# Reading a nanobody interface, one swap at a time

The target, a helix-turn-helix transcriptional regulator from Bifidobacterium (possibly one domain of it): MTGRLLTPDEAAGMLGITPKTLANKRSTGGGPKYIKLGPPPADGHRDNRPVRYTPQALADWMESMGRTRPLWRE

The starting nanobody: QLQLVESGGGLVQAGGSLRLSCTASGSTFIMGWFRQGPGKEREFVASIRWSDGSTYYADSVKGRFTISRDNAKNTLYLQMNSLKSEDTAVYYCAAIGRYGGIPLSYHWGKGTRVTVSS

The two are predicted to dock like this:
Amino acid sequence: MTGRLLTPDEAAGMLGITPKTLANKRSTGGGPKYIKLGPPPADGHRDNRPVRYTPQALADWMESMGRTRPLWRE
Amino acid sequence: QLQLVESGGGLVQAGGSLRLSCTASGSTFIMGWFRQGPGKEREFVASIRWSDGSTYYADSVKGRFTISRDNAKNTLYLQMNSLKSEDTAVYYCAAIGRYGGIPLSYHWGKGTRVTVSS
């Protein structure tokens, strides 16, 4: 259970935005950092690798927008 | 590790109501509900941001389901009203959070089954 990555649909839901909005941010920048699973495609081929997000990338992005502080303190 | 324990599932007639609960064993940043119906892919239901209480709902449940929280009990709720047969699924609590100073992680509970009979 621990350390699971989020799919784009899971990430969008947890962030409270649509999957389309999240996808647009992958294209234009300004969204959470994401990863692609597997090796890069050969030159001239489409990149169909699955996209995943880490919990930290989501938290970092939300914090960078200045909209939310972390819920817990040390 | 961050633990999530769901409860409240069961058998209910169409048009009825159920309330699901999920208790977390650590600090959470955001919590939500997902569900997986028979022969279907898992889908998002609702989420709540712990810091400000902002909520978000899938279109299929808007107006019928309400997500809420009790910060003192570290517990997430899903009030499900006007239930339909298509709401039949295993409902999963999910959270991004931490336990004991460990880095943020993404966790799912074991799920609670909801069956809506017609």

The binding site spans two helical stretches of the target, one carrying Glu10, Gly13 and Met14, the other running from Pro55 to Glu63. Loop residues such as Leu6, Gly16 and Ile17 border them. Numbering is sequential along each chain and follows no antibody scheme.

Every structure and outcome here is computed, and none has been tested experimentally. Each mutant is compared with the parent sequence, meaning the best design up to that point.

## 1. Leucine 104 to phenylalanine

Leu104, in the binder's third binding loop (CDR3), rests against the target's Gln56 and Trp72. With phenylalanine here, is binding tightened or loosened?

Prediction: Loosened, by the look of it. The mutant cannot be placed reliably on the target, so a poor fit for the rigid ring is only a guess. Leucine stays.

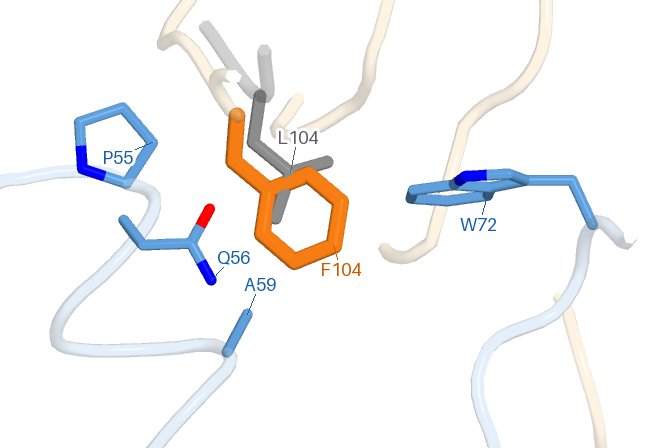
Leucine 104 (old side chain, gray) to phenylalanine (new, orange), overlaid on the parent's pose beside target Pro55, Gln56, Ala59 and Trp72 (blue). Dashes in these pictures mark polar contacts in a single prediction; the description keeps to bonds found in a majority of the models.

## 2. Isoleucine 30 to glutamate

Ile30, in the binder's CDR1, touches the target's Met14. How would glutamate change the binder's engagement?

Prediction: It weakens engagement. No dependable binding arrangement emerges. A charged group is probably costly to bury against methionine's greasy side chain, and isoleucine is kept.

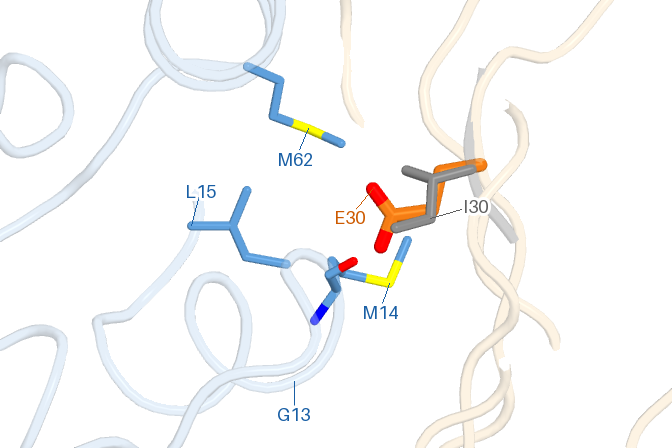
Isoleucine 30 to glutamate, overlaid on the parent's pose near target Gly13, Met14, Leu15 and Met62.

## 3. Threonine 28 to isoleucine

Also in CDR1, Thr28 only grazes the target's Leu71. If we introduce isoleucine, should we expect the binder to improve?

Prediction: Yes, a large improvement is expected. Ile28 has no stable contact of its own, but the binder repositions. Its Phe44 and Ser47 now meet target Met14, and its Arg42 hydrogen bonds to the backbone of target Leu5, while some contacts with target Thr2, Pro55 and Ala59 drop away. The benefit seems indirect, perhaps from a differently settled loop. This mutant becomes the parent sequence.

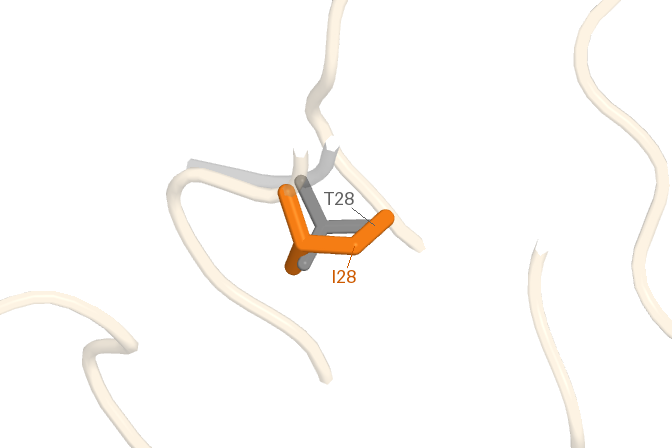
Threonine 28 to isoleucine, overlaid in the mutant's pose, with no target residue close enough to draw.

## 4. Alanine 94 to tryptophan

Ala94, at the base of CDR3, sits against the target's Met14. With tryptophan in its place, is binding tightened or loosened?

Prediction: Greatly loosened, it appears. Trp94 still reaches Met14, but binder Ser47, Ile96 and Trp108 lose touch with target Met14, Leu58 and Leu6, respectively. The bulky ring likely props the surfaces apart, and alanine remains.

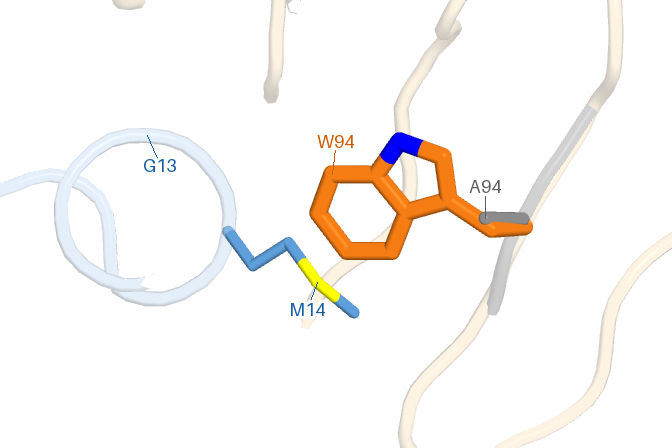
Alanine 94 to tryptophan, with target Gly13 and Met14.

## 5. Aspartate 52 to glycine

Asp52, in CDR2, has no lasting contact with the target. How would glycine change engagement?

Prediction: It leaves engagement about the same. Gly52 is similarly unengaged. The binder shifts and trades contacts, with Ile96, for example, gaining target Met14 as Phe44 loses it. These exchanges may cancel out, and the swap is not carried forward.

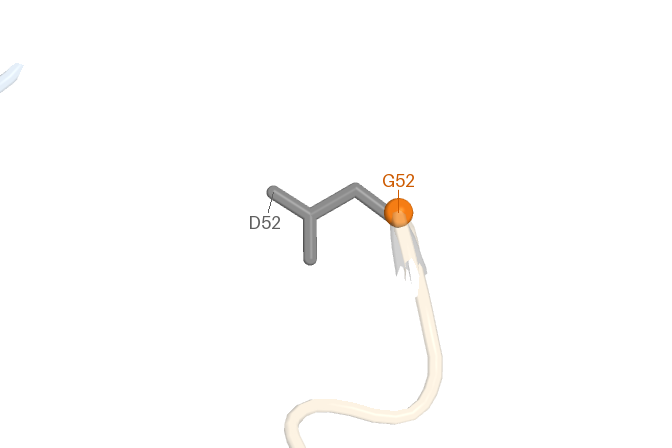
Aspartate 52 to glycine, overlaid in the mutant's pose, with no target residue in range.

## 6. Tyrosine 56 to isoleucine

At the edge of CDR2, Tyr56 lies across the target's Gly13, Gly16 and Ile17. Should we expect isoleucine to improve the binder?

Prediction: No, expect a steep decline. Ile56 reaches only Gly16, and binder Phe44 and Ser47 come off target Met14. Glycines leave backbone exposed, which a flat ring probably covers better than a short, branched side chain. Tyrosine stays.

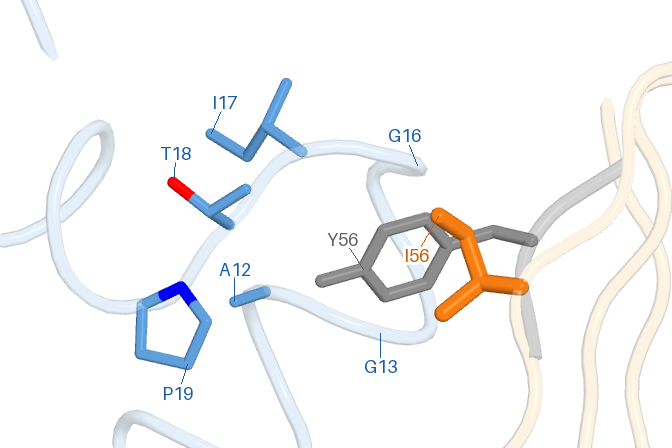
Tyrosine 56 to isoleucine, with target residues including Gly13, Gly16 and Ile17.

## 7. Tyrosine 106 to isoleucine

Tyr106, in CDR3, bridges the two helices by touching target Met14 and Pro55. With isoleucine, is binding tightened or loosened?

Prediction: Much looser, by the look of it. Ile106 retains only Pro55, and binder Ile96 trades target Ala59 and Met62 for Met14. Being hydrophobic is apparently not enough without the ring's reach. The parent sequence stands.

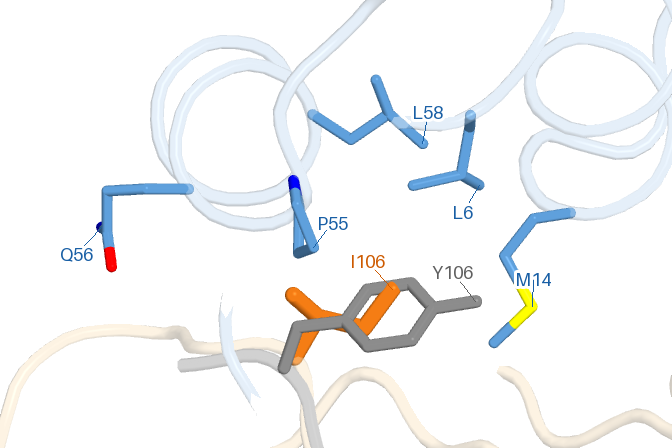
Tyrosine 106 to isoleucine, with target Leu6, Met14, Pro55, Gln56 and Leu58.

## 8. Tyrosine 106 to glutamine

How would replacing that same ring, against target Met14 and Pro55, with glutamine change engagement?

Prediction: It weakens engagement sharply. The modelled placement is too uncertain to read contacts from, though a flexible, polar amide is plausibly a poor partner for these nonpolar residues. This swap is dropped.

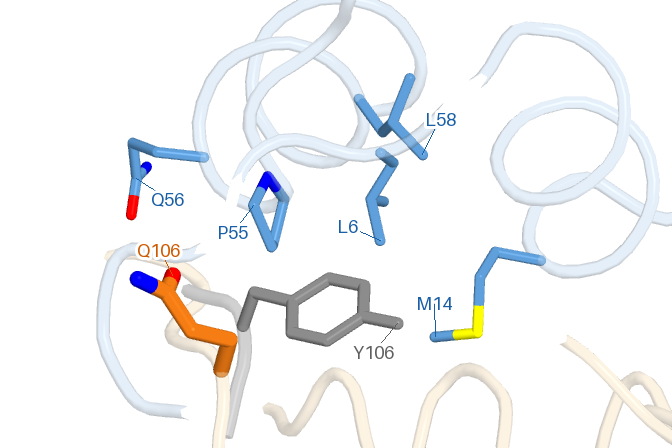
Tyrosine 106 to glutamine, with target Leu6, Met14, Pro55, Gln56 and Leu58.

## 9. Isoleucine 102 to glycine

Ile102 belongs to CDR3 but makes no consistent contact with the target. If we introduce glycine, should the binder improve?

Prediction: Yes, improvement is expected. Gly102 finds no partner either, so contacts do not explain the gain. Glycine may let the loop bend more comfortably, or shedding an unused greasy side chain may help. The swap joins Ile28 in the parent sequence.

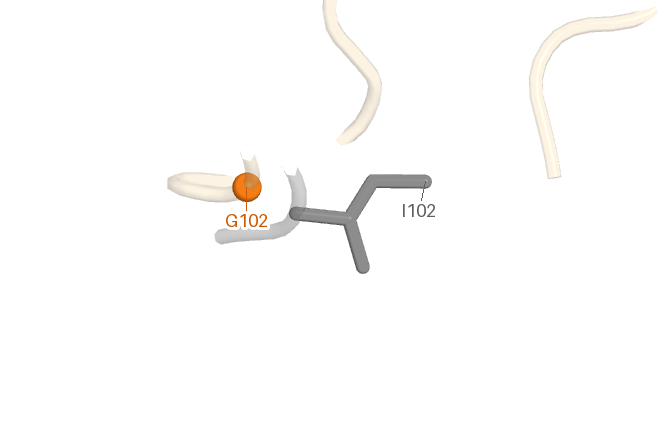
Isoleucine 102 to glycine, with no target residue near enough to show.

## 10. Glycine 102 to serine

The binder's new Gly102 sits clear of the target. With serine there, is binding tightened or loosened?

Prediction: Seemingly neither. Serine also stays clear. That both small residues serve suggests the earlier gain owes more to removing isoleucine than to glycine's special flexibility. Glycine is retained.

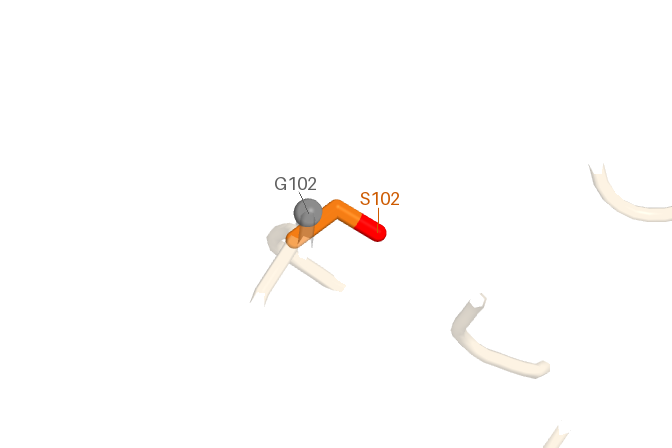
Glycine 102 to serine, with no target residue in range.

## 11. Leucine 104 to tyrosine

Binder Leu104 now leans on target Ala59, Met62 and Glu63, and its backbone hydrogen bonds to Gln56 and Glu63. How would tyrosine change engagement?

Prediction: It leaves engagement essentially unchanged. In a shifted pose, Tyr104 meets target Pro55, Gln56 and Ala59 and still has hydrogen bonds to Gln56 and Glu63. Binder Arg42, however, loses its salt bridge to target Glu10 and its bond to Leu5. Gains and losses seem to balance, and leucine stays.

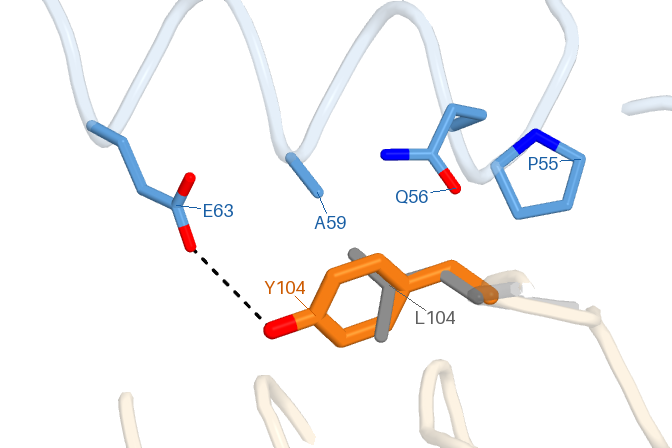
Leucine 104 to tyrosine, overlaid in the mutant's pose beside target Pro55, Gln56, Ala59 and Glu63.

## 12. Glycine 32 to tryptophan

Gly32, on the binder strand following CDR1, just brushes target Met14. Should we expect an improvement from tryptophan?

Prediction: No, expect a decline. Trp32 presses on target Met14 and Pro55, but the binder moves. Despite some new contacts, its Phe34 loses target Glu10 and Met14, and its Arg42 loses the Leu5 hydrogen bond. The ring probably takes up room that Met14 needs. Glycine remains.

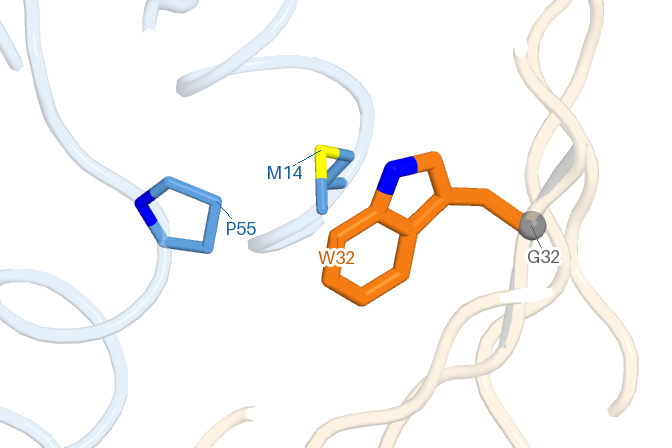
Glycine 32 to tryptophan, overlaid in the mutant's pose beside target Met14 and Pro55.

## 13. Isoleucine 30 to leucine

Binder Ile30 now nestles among target Met14, Leu15 and Met62. With its isomer leucine, is binding tightened or loosened?

Prediction: Loosened considerably, it seems. Leu30 touches the same residues, and the only contact lost is between binder Tyr56 and target Ile17. That hardly accounts for so large a drop. Isoleucine is kept.

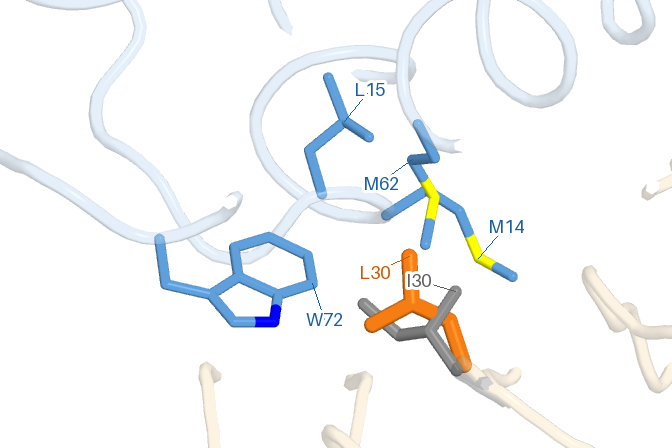
Isoleucine 30 to leucine, with target Met14, Leu15, Met62 and Trp72.

## 14. Tyrosine 106 to phenylalanine

In the current parent sequence, Tyr106 contacts target Leu6, Met14 and Pro55. How would phenylalanine, the same ring without the hydroxyl, change engagement?

Prediction: It strengthens engagement. Phe106 gives up Leu6 but holds Met14 and Pro55, while binder Phe44 gains target Glu10 and binder Ile96 gains Met14. Given the isoleucine and glutamine results, this spot likely prefers a ring with no polar group to bury. Phe106 enters the parent sequence.

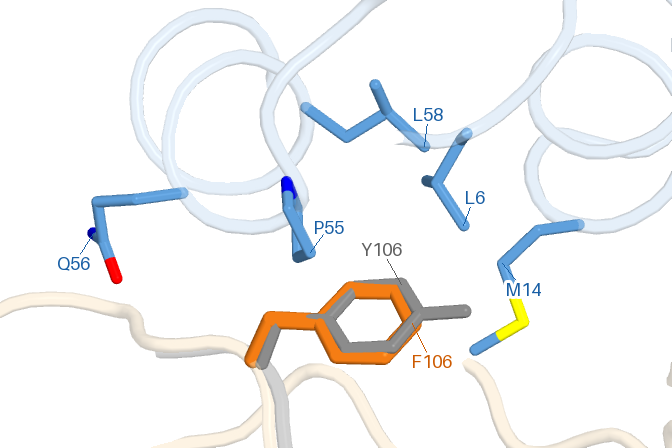
Tyrosine 106 to phenylalanine, with target Leu6, Met14, Pro55, Gln56 and Leu58.

## 15. Isoleucine 30 to leucine, alongside Phe106

Binder Ile30 still touches target Met14, Leu15 and Met62. If we introduce leucine in this new background, should we expect improvement?

Prediction: No, expect no meaningful change. Leu30 keeps those partners and adds target Trp72, while binder Ile96 slips off Met14. The swap is very costly alongside Tyr106 and neutral here, so its effect may depend on the surrounding packing, or may partly reflect variability in the predictions. Isoleucine stays.

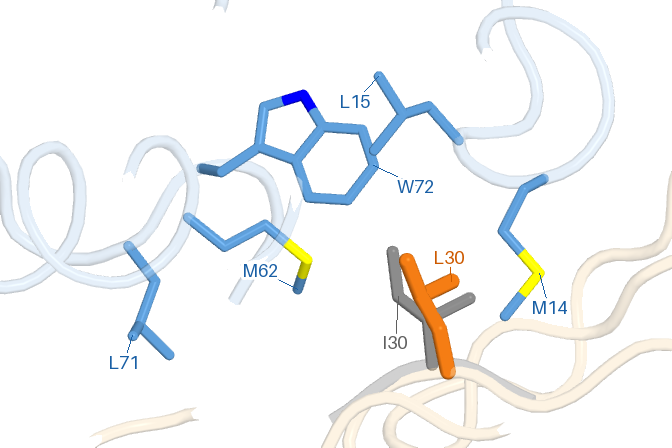
Isoleucine 30 to leucine, with target Met14, Leu15, Met62, Leu71 and Trp72.

## 16. Proline 103 to isoleucine

Pro103, in CDR3, makes only glancing contact with target Glu63. With isoleucine, is binding tightened or loosened?

Prediction: Neither, apparently. Ile103 skims target Gln56, Asp60, Glu63 and Arg67, a polar rim that probably offers a hydrophobic side chain little to grip. The parent sequence keeps proline.

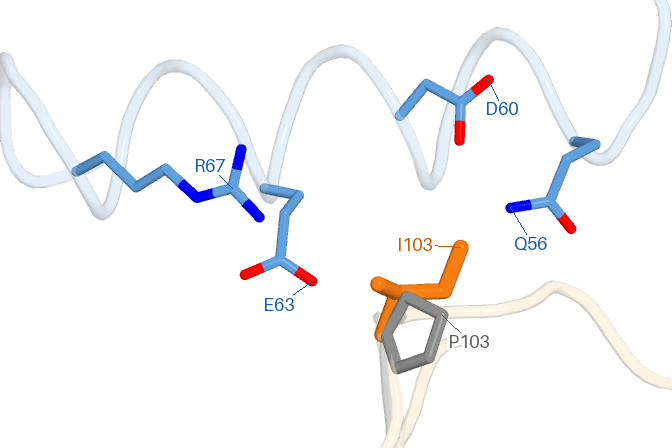
Proline 103 to isoleucine, with target Gln56, Asp60, Glu63 and Arg67.

## 17. Glycine 32 to tyrosine

Binder Gly32 remains just within reach of target Met14. How would tyrosine change engagement?

Prediction: It weakens engagement severely. There is no trustworthy pose to inspect, but the result echoes tryptophan at this position and suggests too little space for a large ring. Glycine stays.

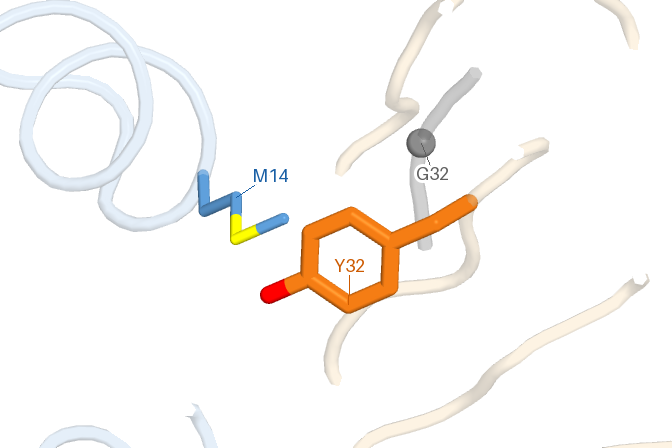
Glycine 32 to tyrosine, with target Met14.

## What this target wants from a binder

The best design of the series combines threonine 28 to isoleucine, isoleucine 102 to glycine and tyrosine 106 to phenylalanine. It is predicted to bind far better than the start, with a confidently modelled interface.

Its sequence: QLQLVESGGGLVQAGGSLRLSCTASGSIFIMGWFRQGPGKEREFVASIRWSDGSTYYADSVKGRFTISRDNAKNTLYLQMNSLKSEDTAVYYCAAIGRYGGGPLSFHWGKGTRVTVSS

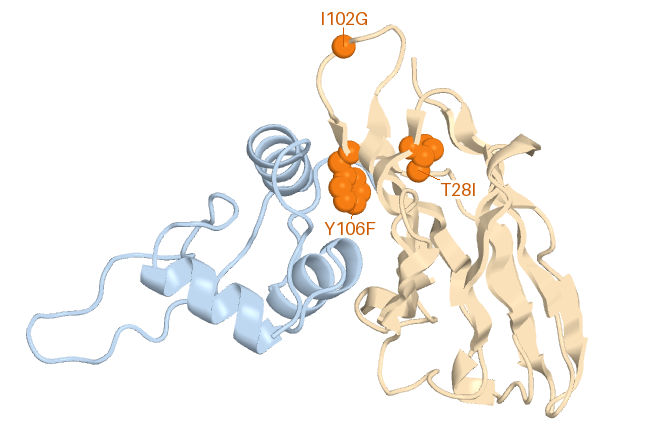
The whole complex, with the target pale blue, the binder pale orange and side chains that differ from the start as orange spheres.

The predictions favor a largely hydrophobic cradle around the target's Met14, built from binder Ile30, Phe34, Phe44, Ala94, Ile96 and Phe106. Ile30, Ile96 and Leu104 extend that surface onto target Met62. Flat rings are preferred at two binder positions: tyrosine at 56, over the target's Gly13 and Gly16, and phenylalanine at 106, between its Met14 and Pro55.

Polar contacts surround this core in the model. Binder Arg42 and Arg98 form salt bridges with target Glu10 and Glu63, respectively, and Arg42 and Ser47 hydrogen bond to the target's backbone, although no swap tests these residues directly. Away from the contact surface, the predictions favor isoleucine at binder position 28 and a small residue at 102, while the swaps at 52 and 103 make little difference.

They disfavor large rings at binder positions 32 and 94, a negative charge at 30, and loss of the ring at 56 or 106. Neither ring tried at 104 improves on leucine, and isoleucine is the safer choice at 30. Overall, the favored binder surrounds Met14 closely while leaving it room to fit.